Substitutions in a minibinder against a Rhodospirillales thermonuclease family protein

The target was a thermonuclease family protein from Rhodospirillales.

Target sequence: MRRVALLLLVIALPARAESLSGPARVIGGDRLEVAGRTLRLAGIDAPEPGQRCTRDGREYSCGRIAATALMDLTAGVTVACEILGAGDPAPARCRLPDGYDLSEGMVYTGWALAFPREDNPLLAQETIARERRHGLWRGRFVPPWKWRQTRAQERR

Starting binder sequence: SKKEREEKRKKLKRLAAVLKEAEKVSPEEQRDILERIQVLVLFYGLEDLFPEDLGSLAKLSDKEFKKKMKEKKKKVEKQIKKVR

Predicted structure:
């Protein structure tokens, strides 16, 4: 009799993904705020807001364009996000009302890279973006994770 | 479905708004707004309306660029009317 209640407690602990929904406030090409929570789009790395790149032999603000790309994709619609882990920003998978994945969109349009570089299904979309010369792939750029490393070393 | 048509119409209206902005930007801003247009074109699957290479569009004079953006906007506006 007394041991039946312990079995019910074990069944009652399934992991459930936390979900948020609402308008997006874009912070960068891979960061947005939804329902008061700062989120990082899972599986990608976009140029940092202050990052510059080269196109046609000239520098341009690729971080600002990446942020603008995410703003244009999310403008006027509700974004639905599944929280994938802890943190601030929290990693999230975010979708548009038609089910379109924002991480996939940022990689396919060439304004983010698949990250991490191993076992990432978005590498297939990145290959397409590179081959078709979408976004960043029309010029030269430092990968955002390397750009952050360089910036951190310079501050020392 | 009705919901799918409404979502497509919203997407086309967003693209038309960016094209309208492109008619008014300075020559210095034209390359950047072309990147915004390409994002929407790729995301919405509208490459048939934009067969031109971005490099070729970026080389247009200011007058030719604005004429081209106006032409593209009109094509998108026609597509909006087809999605009822």
């Amino acid at each position: 009799m007394r041991r039946v209640a312990l079995l019910l407690l074990v069944i009652a602990l399934p992991a459930r993904a936390e979900s948020l929904s609402g308008p997006a406030r874009v912070i960068g090409g891979d960061r947005l705020e939804v329902a008061g929570r700062t989120l990082r789009l899972a599986g990608i790395d976009a140029p940092e807001p202050g990052q510059r790149c080269t196109r046609d032999g000239r520098e341009y603000s690729c971080g600002r364009i990446a942020a603008t790309a995410l703003m244009d994709l999310t403008a006027g619609v509700t974004v639905a996000c599944e929280i994938l882990g802890a943190g601030d920003p929290a990693p999230a998978r975010c979708r548009l009302p038609d089910g379109y994945d924002l991480s996939e969109g940022m990689v396919y349009t060439g304004w983010a890279l698949a990250f991490p570089r191993e076992d990432n299904p978005l590498l297939a979309q990145e290959t397409i973006a590179r081959e078709r010369r979408h976004g960043l792939w029309r010029g030269r750029f430092v990968p955002p994770w390397k750009w952050r490393q360089t910036r951190a070393q310079e501050r020392r | 479905s009705k919901k799918e048509r409404e979502e497509k119409r919203k997407k086309l209206k967003r693209l038309a708004a960016v094209l309208k902005e492109a008619e008014k930007v300075s020559p210095e801003e034209q390359r950047d707004i072309l990147e915004r247009i390409q994002v929407l074109v790729l995301f919405y699957g509208l490459e048939d309306l934009f067969p031109e290479d971005l490099g070729s569009l970026a080389k247009l004079s200011d007058k030719e660029f604005k004429k081209k953006m106006k032409e593209k906007k009109k094509k998108v506006e026609k597509q909006i009317k087809k999605v009822r």

All structures and binding outcomes described here were computed, not measured.

The first mutant combined R31K, E35A and R36K in binder helix 2 and, by the model's reckoning, was a far weaker binder than the starting design. Originally, binder R31 formed a salt bridge with target D56, E35 with target R55 and R138, and R36 with target D72. The mutant could not be placed reliably on the target, so the lost E35 charge was only one plausible cause.

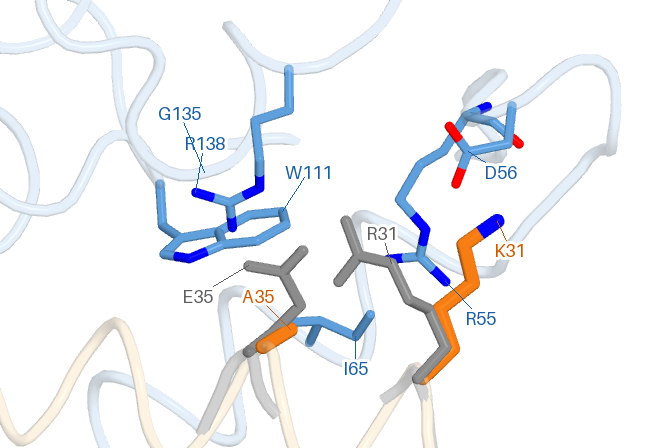
E35A and R31K overlaid on the earlier pose, with old side chains gray, new ones orange and target R55, D56, I65, W111, G135 and R138 blue. Dashes in these pictures mark polar contacts in a single prediction; some don't hold up in repeat predictions, and the text doesn't count them.

Once K11G, R31E and D32Q were made, the predicted interaction was severely undermined. Glycine in helix 1 gave up a salt bridge to target D98. In helix 2, E31 paired with target R58, while Q32 still lay against target I65 but lacked the bridges to target R55 and R64. Removing an acid beside these arginines may have been costly.

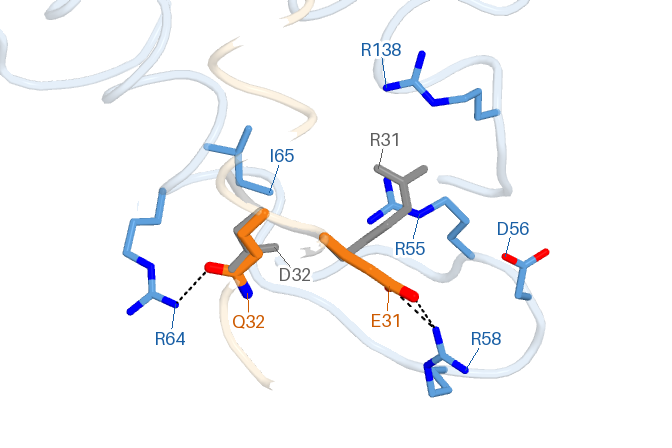
R31E and D32Q with target R55, D56, R58, R64, I65 and R138.

The E7Q, R14K and R31E mutant looked, in the prediction, neither better nor worse than the starting design. In helix 1, Q7 rested on target D98 and K14 hydrogen-bonded to the backbone of target D72 and A75. Binder E31 paired with target R55 and R58, but binder D32 lost its own bridge to R55, perhaps offsetting the gains. The starting design was retained.

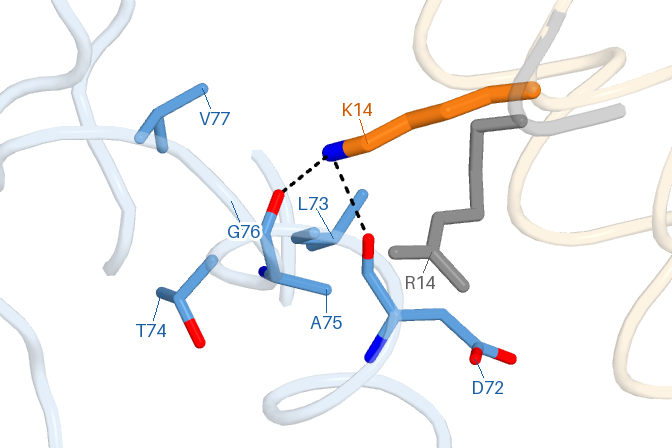
R14K with target D72, L73, T74, A75, G76 and V77.

Together, E7R and G55E left predicted binding about as it was, and neither was kept. Binder R7 reached target D98 without forming a salt bridge, and E55 in helix 3 brought a like charge near target D56. Binder R31 lost its bridge to that aspartate, and binder L54 parted from target R138.

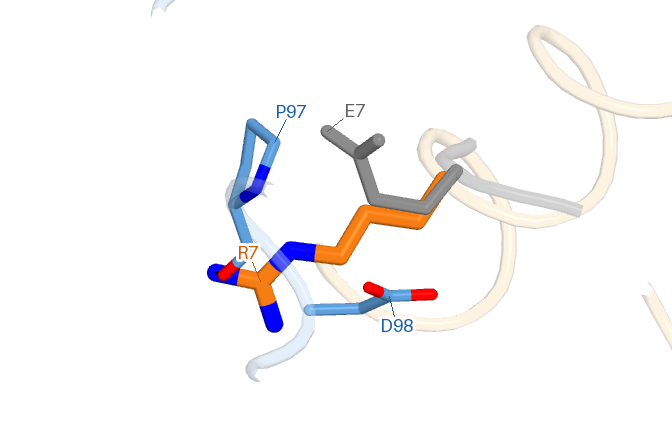
E7R with target P97 and D98.

The combination of R14K, D32Q and L42F was flagged for a large predicted loss of affinity. In helix 2, L42 had nestled against target Y108, T109 and H134. A bulkier ring may have fitted poorly there, or neutralizing binder D32 may again have hurt, but there was no dependable complex to distinguish these explanations.

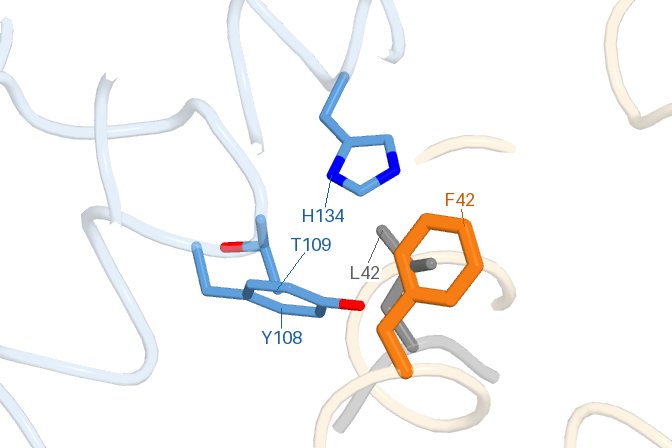
L42F with target Y108, T109 and H134.

With Q38T, L40Y and L54D, the computed interface was likely far worse than that of the starting design. Binder Y40 gained a hydrogen bond to target D72. However, the shorter T38 lost a hydrogen bond to target R138, and D54 did not replace leucine's packing against that arginine despite its complementary charge. Binder R31 and D32 also lost packing against target R55 and I65, respectively, suggesting that helix 2 sat less snugly.

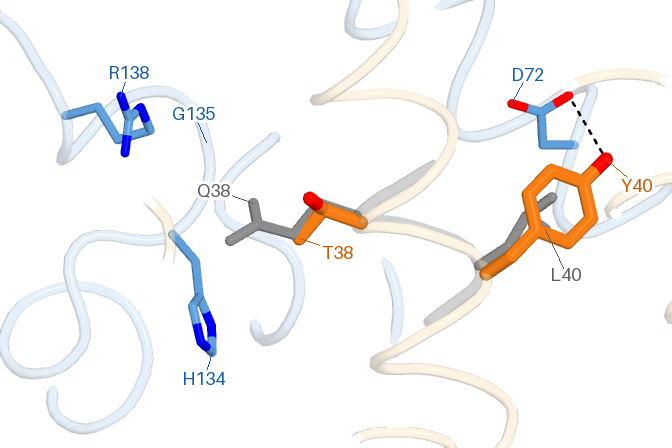
L40Y and Q38T with target D72, H134, G135 and R138.

The mutant carrying E35M, L42Y and F43M was modelled as a far weaker binder than the starting design. Binder F43 in helix 2 had occupied a hydrophobic patch formed by target L73, L96 and Y100. No trustworthy binding arrangement emerged, and losing that ring, removing the E35 charge or enlarging residue 42 could each have contributed.

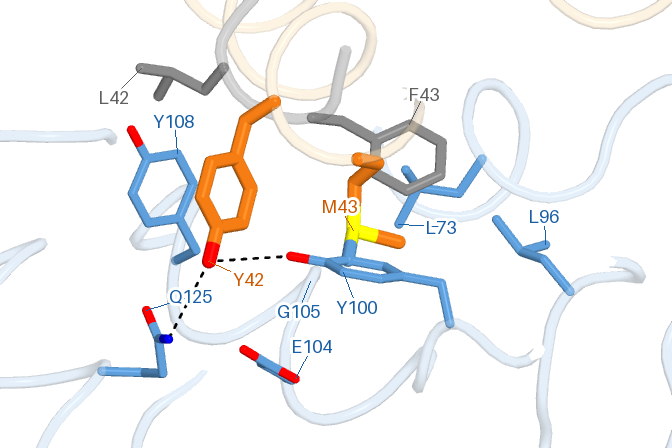
F43M and L42Y with target L73, L96, Y100, E104, G105, Y108 and Q125.

After D32E and E52P were introduced, the predicted interaction was essentially preserved. The longer E32 kept its contacts with target R64 and I65, though not R55, consistent with either acid serving here. Binder loop residue 52 made no lasting contact before or after, and binder E47 gained a hydrogen bond to target Y108. Neither substitution was carried forward.

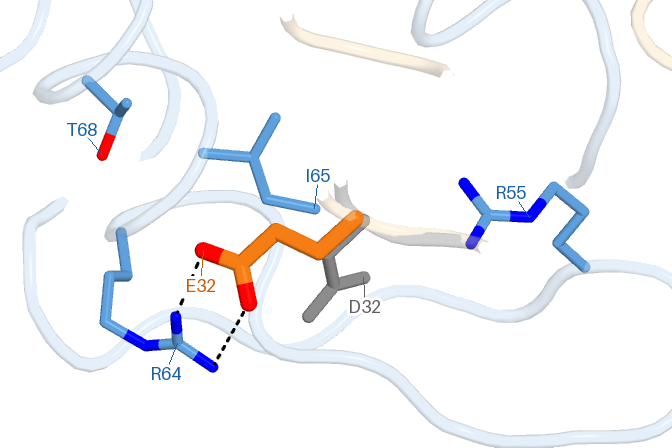
D32E with target R55, R64, I65 and T68.

The D32E, E35Q and L40V mutant looked like a much worse binder than the starting design in the model. Binder Q35 still touched target W111 but formed no salt bridges with target R55 and R138, and the smaller V40 fell short of target D72. Because D32E had been tolerated, the other two substitutions were the likelier causes.

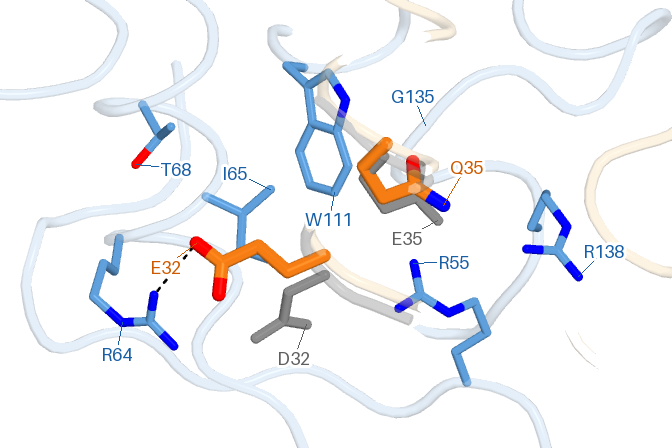
E35Q and D32E with target R55, R64, I65, T68, W111, G135 and R138.

The effect of E35S with L42M was to weaken predicted binding greatly. The mutant's position on the target was uncertain. Serine offered neither the charge nor the reach with which binder E35 had engaged target R55 and R138, a plausible explanation that could not be separated from L42M.

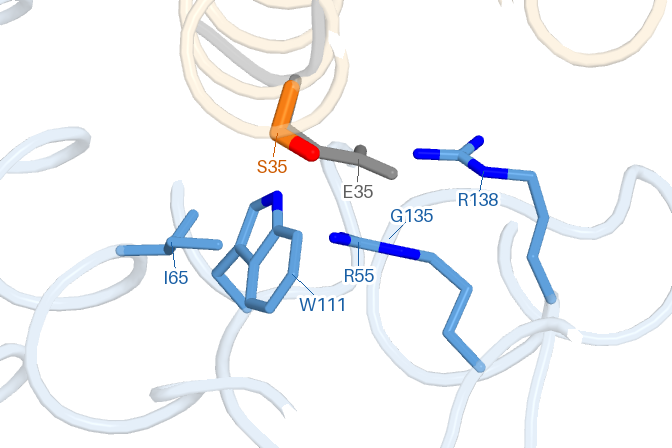
E35S overlaid on the earlier pose, with target R55, I65, W111, G135 and R138.

Pairing L42S with F43M pointed to a steep drop in predicted affinity. Again, no convincing complex was obtained. The small, polar serine and flexible methionine may have been poor replacements for the leucine and phenylalanine that had covered target Y108, T109, L73 and L96.

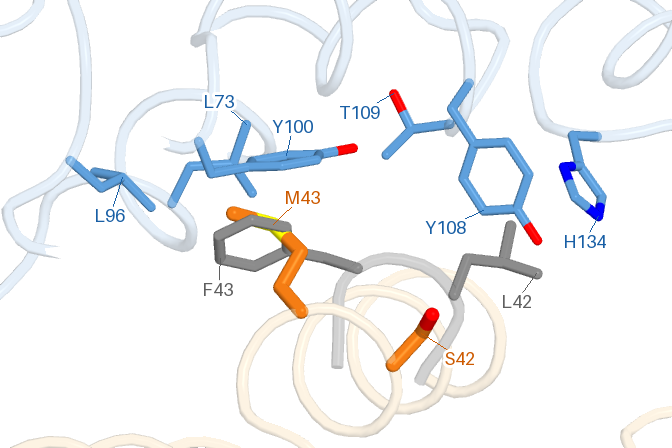
F43M and L42S with target L73, L96, Y100, Y108, T109 and H134.

For R36K with L54G, the modelled interface was probably much poorer than that of the starting design. Binder K36 touched target D72 but lost arginine's salt bridge to it and the packing against target T68. Binder G54 no longer met target R138, and binder D32 lost its bridge to target R55. Since the L54 contact had disappeared earlier without a net penalty, R36K or a glycine-induced loosening of helix 3 seemed more likely to be responsible.

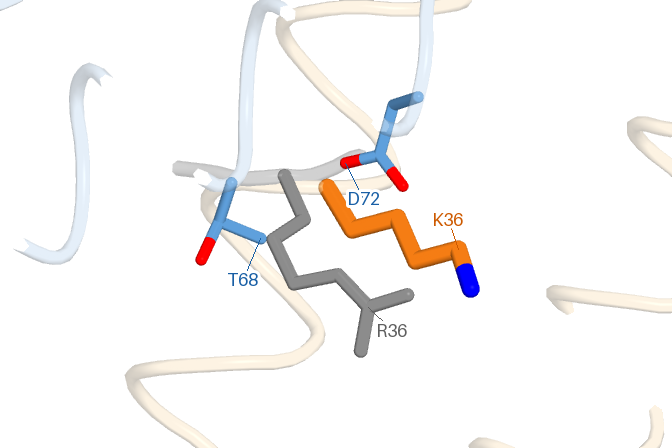
R36K with target T68 and D72.

The E7Q, R31H and E35D mutant was, by the model's estimate, about as good a binder as the starting design, which stayed in place. Binder Q7 and H31 only grazed the target. The shorter D35 kept a salt bridge to target R55 and lay against target I65 and W111. Removing the repulsion between binder R31 and the target arginines may have offset the loss of the bonds from binder residues 35 and 38 to target R138 and from D32 to target R55.

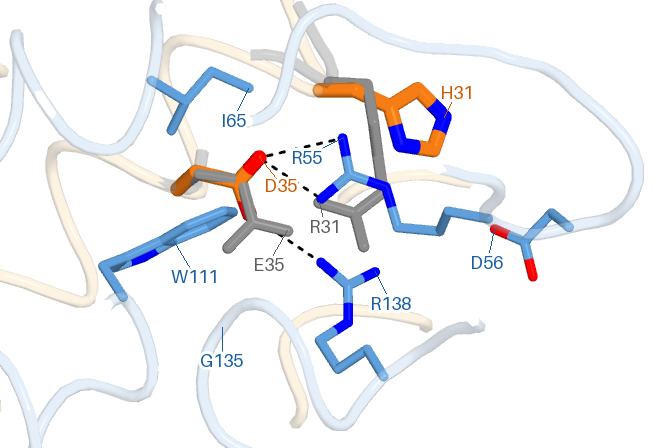
E35D and R31H with target R55, D56, I65, W111, G135 and R138.

Once R14K and P27K were made, the predicted interaction was strengthened, and this mutant became the best design so far. Binder R14 had simply rested on target A75, whereas K14 also hydrogen-bonded to the backbone of target D72, L73 and A75. Carbonyls exposed at the end of a helix, as here, suit lysine's positive tip. Binder K27 in helix 2 made no persistent contact, and L54 separated from target R138. The new hydrogen bonds may explain the gain, but R14K had brought no net benefit in other combinations, so P27K could also have mattered.

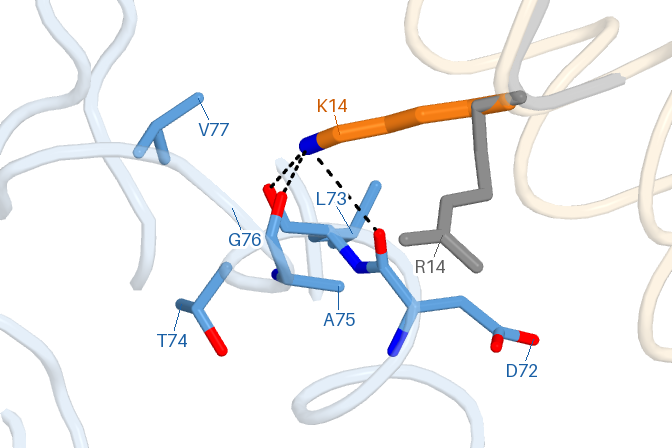
R14K beside target D72, L73, T74, A75, G76 and V77.

Built on that design, the E7R, K11G and L42Q mutant looked like a better binder in the prediction and became the best design so far. Binder R7 packed against target D98 and Y100 and took over the D98 salt bridge from binder K11. This handover may explain why E7R and K11G had not appeared helpful apart, although no substitution was isolated. Binder Q42 kept contact with target H134 but not T109. Binder L54 returned to target R138, while the hydrogen bonds from K14 to target A75 and from Q38 to target R138 disappeared.

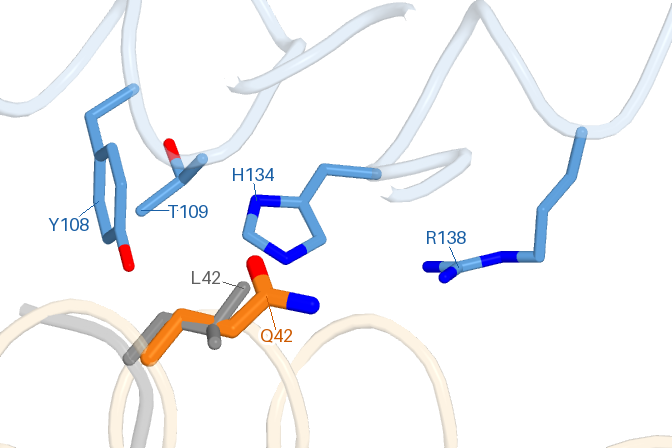
L42Q with target Y108, T109, H134 and R138.

With R7W and L40F added, the computed interface was likely far worse than that of the best design so far, and both were dropped. Binder W7 still lay against target D98 but lost the salt bridge and the contact with target Y100. With G11 present, that aspartate had no charged partner, a plausible cause. Binder F40 touched target D72 as leucine had, so its contacts did not explain the decline.

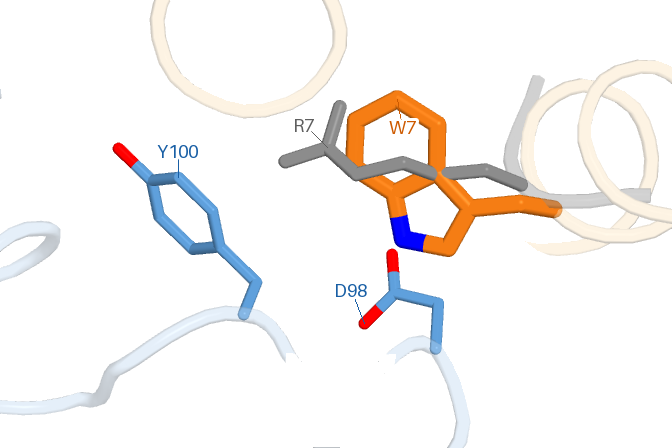
R7W with target D98 and Y100.

The best design overall carried E7R, K11G, R14K, P27K and L42Q, and was predicted to bind far better than the starting design, with a confidently modelled interface.

Final binder sequence: SKKERERKRKGLKKLAAVLKEAEKVSKEEQRDILERIQVLVQFYGLEDLFPEDLGSLAKLSDKEFKKKMKEKKKKVEKQIKKVR

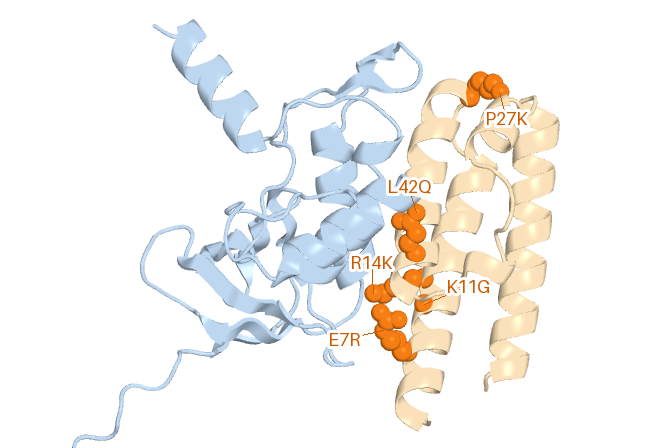
The final complex, with the target pale blue, the binder pale orange and side chains that differ from the start as orange spheres.

Taken together, the predictions favored an interface carried by binder helix 2. Its hydrophobic center comprised V39, which was never varied, against target A69, L73 and T109, and F43 against target L73, L96 and G105. Around it, the favored side chains were acids at 32 and 35 facing the target's R55, R64 and R138, and arginine at 36 and leucine at 40 beside target D72. In helix 1, the predictions favored lysine at 14 for the backbone of target D72 and L73, and a cation at 7 or 11 for target D98. Position 31 was permissive, and position 42 accepted leucine or glutamine against target H134.

The predictions argued against neutralizing binder position 32 or 35, replacing R36, L40, F43 or L54, placing phenylalanine, tyrosine, methionine or serine at 42, and leaving target D98 unpaired. Because every mutant combined substitutions, these preferences for individual positions remained inferences.